# Minibinder design against esterase YqiA

The target was esterase YqiA from Gammaproteobacteria.

Target sequence: MQYVVIYLHGFLSSPQSQKATQTLEFVRANYPNLAIEIPQLANYPHEAVKNIELCIAKHKGKKLRFIGSSLGGFLSTYMVEKYSGKAVLINPAVRPFELLGDFLGEHINPYTGQPFLLENSHIEELRQLDTPTLDPKSDYWVLLQTADETLDYRQAETKYQDYKVTIEQGGDHSFQDFQRFLPDIFRFLLQD

Starting binder: MDWLEALLKILQDMMRKIRKSSKNSDGDESSKDNDELFRILQKMYFKISRILRKQRKKEKKKD

Co-folded model of the target and the binder:
Amino acid sequence: MQYVVIYLHGFLSSPQSQKATQTLEFVRANYPNLAIEIPQLANYPHEAVKNIELCIAKHKGKKLRFIGSSLGGFLSTYMVEKYSGKAVLINPAVRPFELLGDFLGEHINPYTGQPFLLENSHIEELRQLDTPTLDPKSDYWVLLQTADETLDYRQAETKYQDYKVTIEQGGDHSFQDFQRFLPDIFRFLLQD
Amino acid sequence: MDWLEALLKILQDMMRKIRKSSKNSDGDESSKDNDELFRILQKMYFKISRILRKQRKKEKKKD
């Protein structure tokens, strides 16, 4: 059985982010035949979901494996609950629709240069993607750093308490020294 | 607050310039410095966005 790994980046980020780049480099060096997708996600939630679903459709018949950072973690959980599979979640957002209200207004994605306008309708799009209960058959590994200045790590600790959770003291929202975990992440993802 | 909005704009412009510089650089040392600087600017952008949002909420309640 073949796998596809789909890396989902966070808000105002890109496949060119440090963690995404480190992930791609690791796969190319250690798993040269593994299918990996790192899509550029649209700035608006329903469009981002369409981006991910196109990746899934390209790999029909493969087992789905996600790596999600921050908002990408929230989206990864939505995808696992909808399509089955496994995910590794890095400082994931749990209820981003309660947080992104702080960012209403105009932004420019610093990787793509694309301007966009975040409105209340987009916050409601995120709310529609919420997963208030998780299927016990789903398989998650959540990586948290307690000094995350953007998200309260305890929200993810609570939501994913019945799954594998790794908590490191210190760090930040970017998840310091992420590449240390790549061997273990892929051992977790590349098994049933 | 006009100056916080101007600061956010400057931070976005700086982050985009760093991305352009990193794209043209081959050195690991230069790339690591640019990655770290980019992360610092992102943290500032998120924190200042929240500050501005909070300030605008206070101004609305005064009205």

All structures and binding outcomes here are computer predictions, not measurements.

## R39Q and S49Y

With R39Q and S49Y, both in the binder's second helix, predicted affinity rose above that of the starting design. Gln39 kept arginine's hydrogen bond to target Gln18, added one to Gln176 and lay against Ser174. Ser49 had touched only target Phe103, whereas the larger Tyr49 also reached His107 and hydrogen-bonded to the backbone of Leu104 and Glu106. Either mutation could explain the gain, and the pair became the running best.

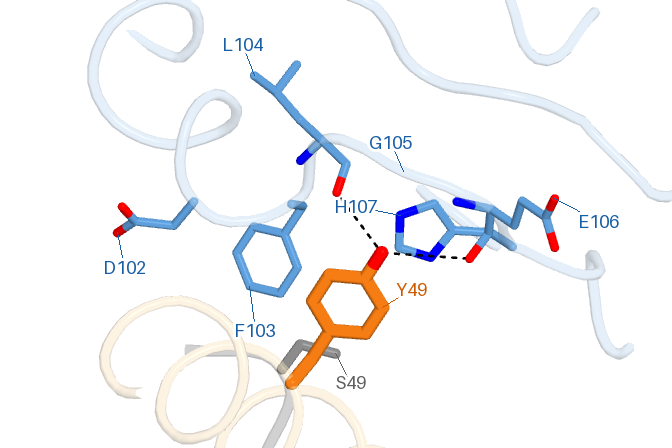
S49Y beside target Phe103, Leu104, Glu106 and His107, with the old side chain gray, the new one orange and the target blue. The close-ups each come from a single predicted structure, whose polar contacts are dashed; a bond that most other predictions lack is treated as absent in the text.

## R16K and Y49L

R16K with Y49L gave a far poorer predicted binder and was dropped. Arg16, in the first helix, had rested on target Pro110. Leucine lacks Tyr49's ring and hydroxyl, a plausible cost, but the complex was too uncertain for new contacts to be read.

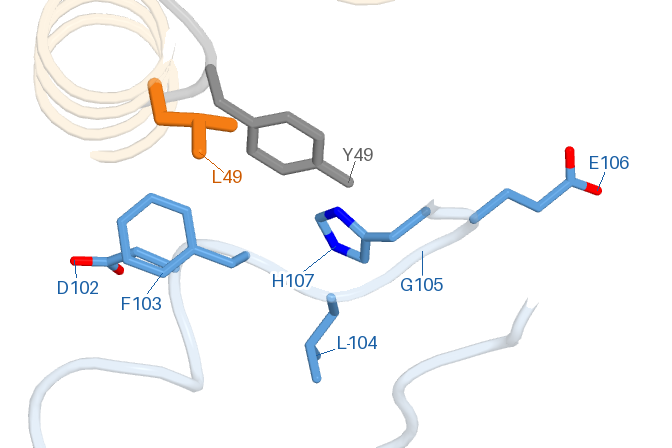
Y49L near target Phe103, Leu104, Glu106 and His107.

## F38L and R53M

The predicted effect of F38L and R53M was strongly negative, so neither was kept. In the second helix, Phe38 had covered target Pro110 and Tyr111, and Arg53 had lain along Asp102 and Leu104. The mutations removed a ring and a charge, but no reliable binding arrangement emerged to show which mattered.

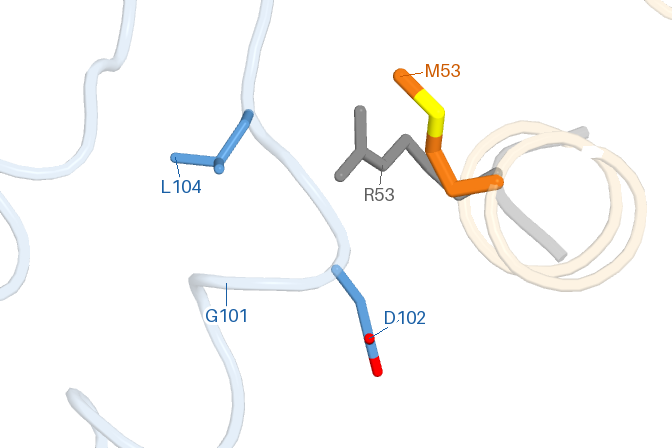
R53M near target Gly101, Asp102 and Leu104.

## Y45W and Y49F

The design carrying Y45W and Y49F scored far below the running best in predicted binding and was set aside. Tyr45 had touched target Leu12 and hydrogen-bonded to His107. Both positions stayed aromatic but lost their hydroxyls, hinting that rings alone were not enough, though tryptophan's bulk could also have interfered. The model could not place this binder with confidence.

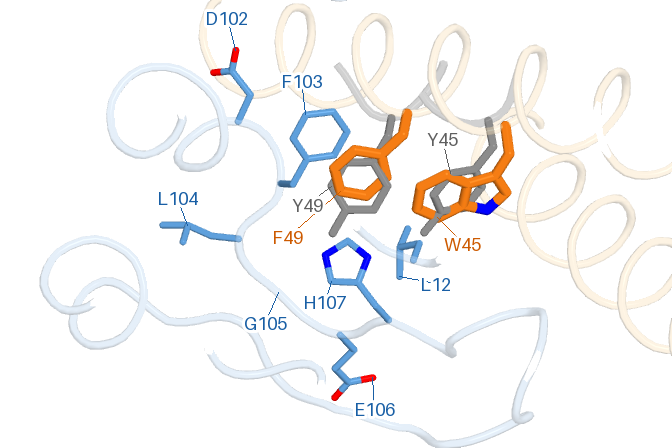
Y45W and Y49F near target Leu12, Phe103 and His107.

## R16I and S22I

R16I and S22I, in the first helix, made a better predicted binder and became the running best. Ile16 sat on target Pro110 as arginine had, and binder Arg19 now touched that proline too. A compact hydrophobic side chain may suit the nonpolar ring. Position 22 had no lasting target contact before or after, although an indirect contribution remained possible.

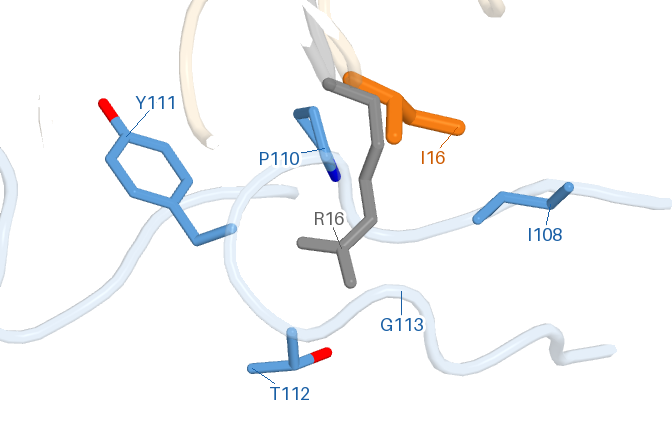
R16I beside target Ile108, Pro110 and Tyr111.

## F38M and Y49M

Predicted affinity fell sharply with F38M and Y49M, and both were discarded. Met38 kept target Tyr111 but lost Pro110. Met49 kept Phe103 but lost His107 and the hydrogen bond to the Leu104 backbone. Flexible methionines apparently covered these surfaces less well than rings.

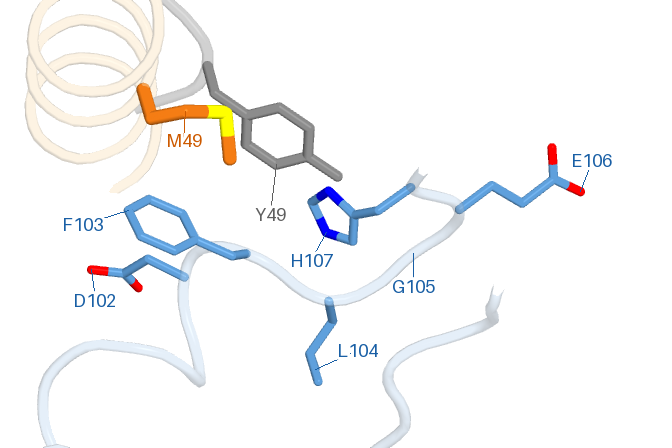
Y49M near target Phe103, Leu104 and His107.

## D35E and Y45K

With D35E and Y45K, the design was predicted to bind worse, and the running best stood. Glu35, in the second helix, leaned on target Gln18 just as aspartate had. Lys45 lost tyrosine's hydrogen bond to His107 and only grazed Leu12 and Ile108, making it the likelier cause.

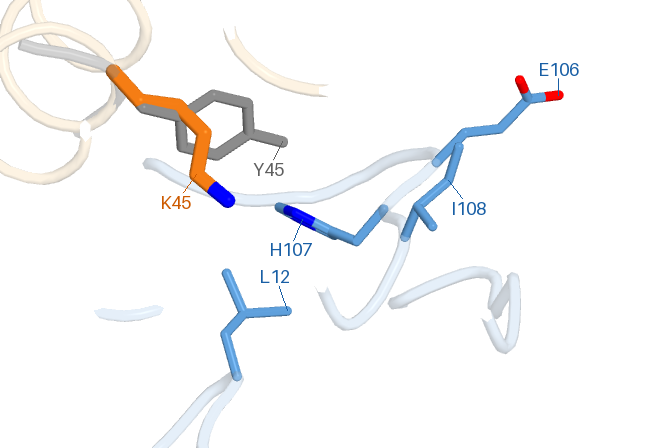
Y45K near target Leu12, His107 and Ile108.

## R50K and R53N

The predicted effect of R50K and R53N was positive, and this design took over as the running best. Lys50, in the second helix, preserved arginine's salt bridge to target Asp102 and its contact with Phe103. Where Arg53 had simply lain against Asp102 and Leu104, the shorter Asn53 hydrogen-bonded to the backbone of both. Its amide may fit that exposed backbone well, although it was not tested alone. Meanwhile, binder Tyr45 settled against His107, and Tyr49 lost its bond to Leu104.

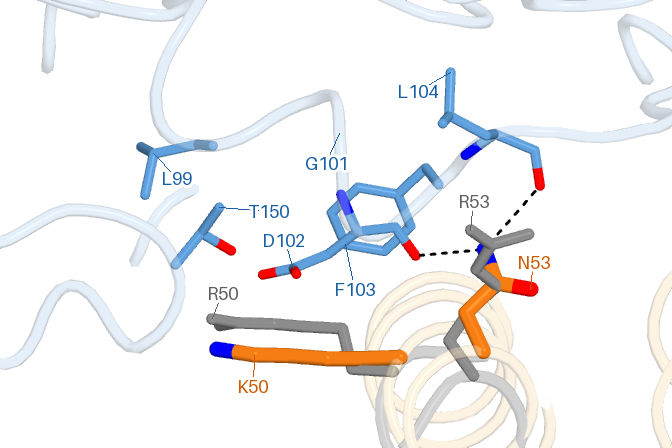
R50K and R53N beside target Asp102, Phe103 and Leu104.

## G27S and K57R

G27S and K57R left predicted affinity about level and were not adopted. Position 27, in the binder's loop, had no steady contact either way. Lys57, late in the second helix, had only brushed target Asp102. Arg57 formed a salt bridge there, but Lys50 lost its own, so one pairing seems to have replaced another.

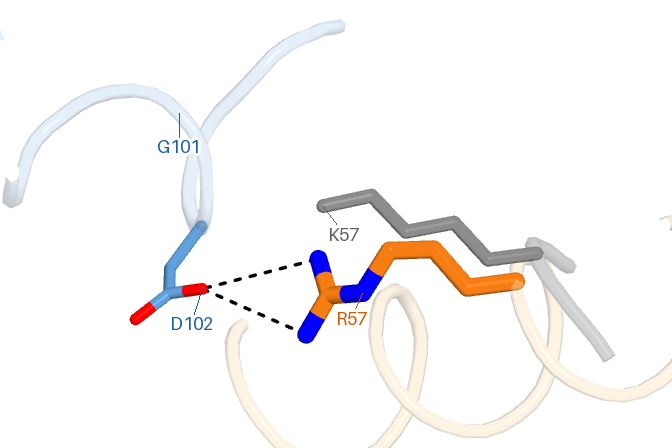
K57R near target Gly101 and Asp102.

## N34L and Q55A

Predicted binding was essentially unchanged by N34L and Q55A, and the running best stayed. Neither second-helix position engaged the target consistently, before or after. Binder Tyr49 regained its hydrogen bond to the target Leu104 backbone without evident benefit.

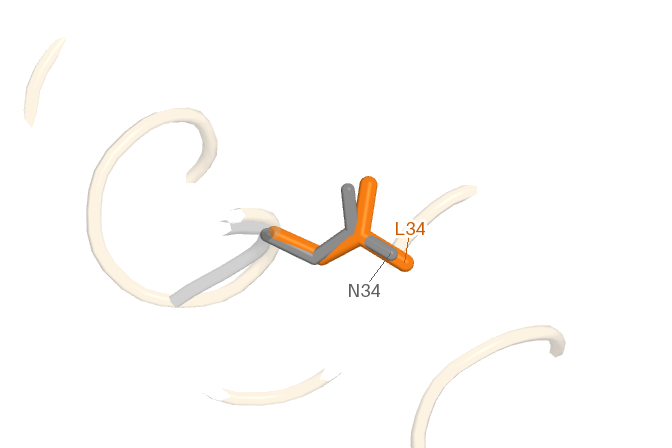
N34L, with no target residue close enough to be drawn.

## D35Q and F38M

Combining D35Q with F38M produced a much poorer predicted binder, which was not kept. Gln35 retained aspartate's contact with target Gln18 and added hydrogen bonds to the backbone of Gln16 and Gln18. However, Met38 again lost Pro110, while binder Arg19 and Gln39 lost their bonds to Gln16 and Gln176, respectively. The missing ring may have unsettled this part of the interface.

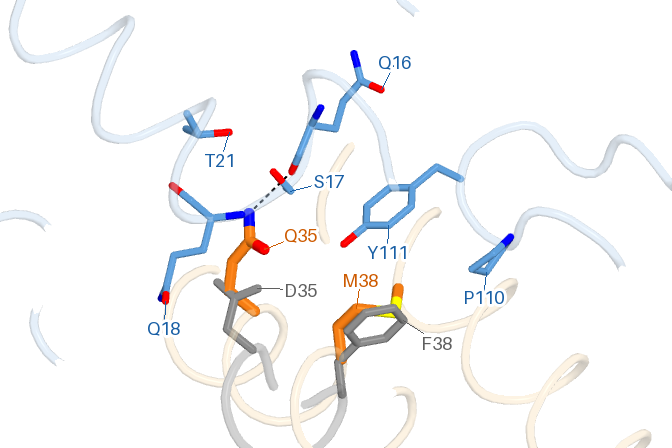
D35Q and F38M near target Gln16, Gln18, Pro110 and Tyr111.

## D35Q and K57R

D35Q with K57R was predicted to bind about as well as the running best, which remained in place. Gln35 simply rested on target Gln18, like aspartate, and Arg57 again paired with Asp102 to no clear advantage. That D35Q was tolerated here pointed to F38M as the main liability in the previous design.

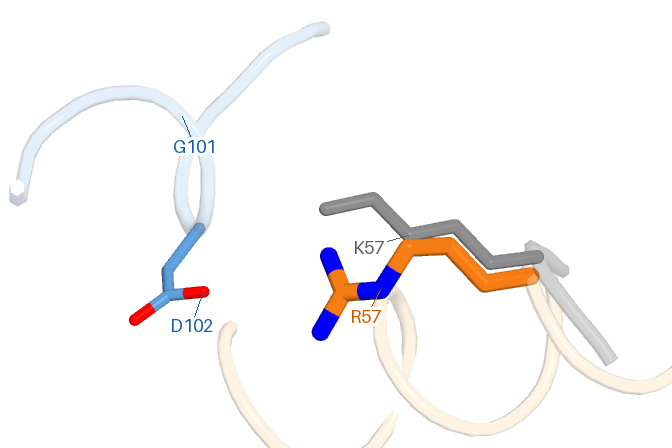
K57R beside target Gly101 and Asp102.

## F38Y and Q39K

Predicted affinity fell with F38Y and Q39K, so neither was carried forward. Tyr38 maintained phenylalanine's contacts with target Pro110 and Tyr111. Lys39 kept Gln18 and Ser174 but lost the hydrogen bond to Gln176, which the starting arginine had also lacked. Glutamine's amide may bridge these residues better, though a cost from the new hydroxyl at 38 could not be excluded.

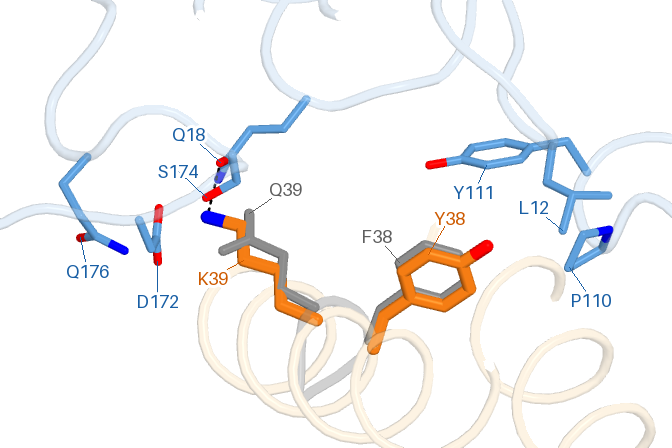
F38Y and Q39K near target Gln18, Pro110, Tyr111 and Gln176.

## R19E and Y49R

The design with R19E and Y49R scored far lower in predicted binding and was dropped. Glu19 still touched target Tyr111 but lost Pro110 and arginine's hydrogen bond to the Gln16 backbone. Unlike arginine, glutamate cannot donate a bond to a backbone carbonyl. Arg49 reproduced tyrosine's contacts and also bonded to the Leu104 backbone, yet nearby Lys50 lost its salt bridge to Asp102. Either charge change could have been responsible.

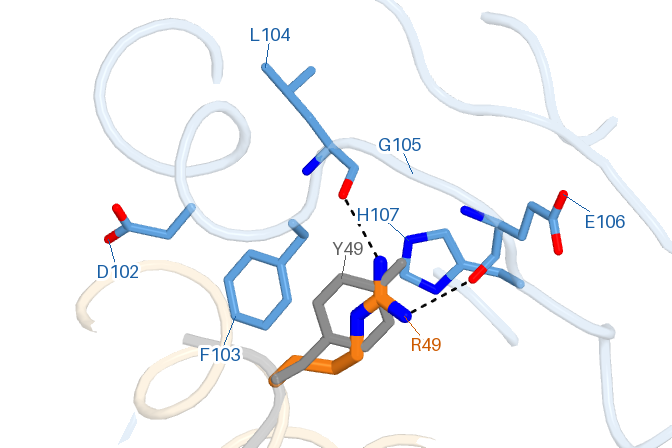
Y49R near target Phe103, Leu104, Glu106 and His107.

## I16F and F46W

I16F and F46W had a large negative predicted effect and were not retained. Phe16 reached target Gly113 as well as Pro110. Trp46, in the second helix, kept phenylalanine's contacts with Phe11, Leu12 and Phe103 and added His107, against which binder Tyr45 no longer packed. Crowding was possible, but the contacts did not explain so large a fall.

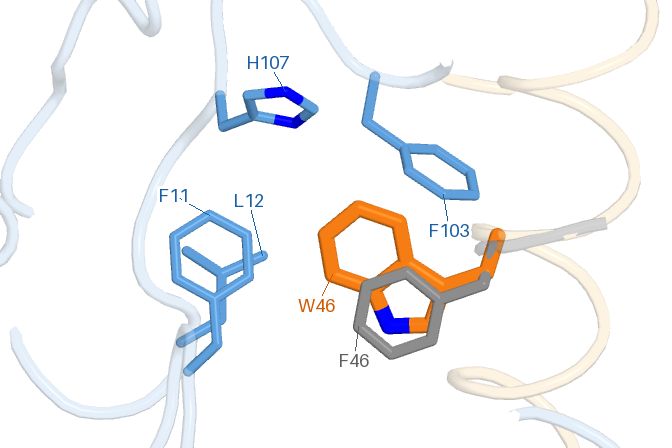
F46W among target Phe11, Leu12, Phe103 and His107.

## The final design

The best design overall came from the R50K and R53N step and also carried R39Q, S49Y, R16I and S22I. It was predicted to bind far better than the start, with a confidently modelled interface.

Final binder: MDWLEALLKILQDMMIKIRKSIKNSDGDESSKDNDELFQILQKMYFKIYKILNKQRKKEKKKD

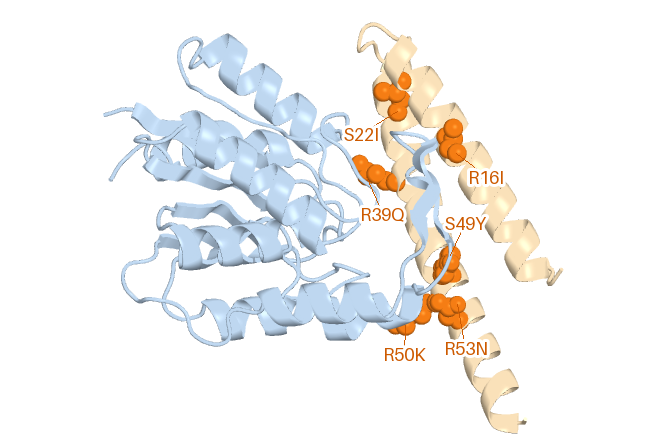
The final complex, with the target pale blue, the binder pale orange and side chains that differ from the start as orange spheres.

## What the target wants

The predictions favor an aromatic core on the binder's second helix: Phe38 on target Pro110 and Tyr111, Phe46 on Phe11, Leu12 and Phe103, and Tyr45 and Tyr49 at His107, with Tyr49 also bonding to the Glu106 backbone. From the first helix, they favor compact Ile16 on Pro110 and Arg19 reaching the Gln16 backbone.

Around that core, they favor amides at 39, for target Gln18 and Gln176, and at 53, for the backbone of Asp102 and Leu104. Binder Lys50 and Lys43 supply positive charges for Asp102 and Asp172, though position 43 was never varied.

The predictions argue against losing the ring at 38, replacing either tyrosine, reversing the charge at 19 or enlarging 16 and 46 together. Another cation at 57 offered no clear gain. Because mutations came in pairs, these single-position preferences remain inferences.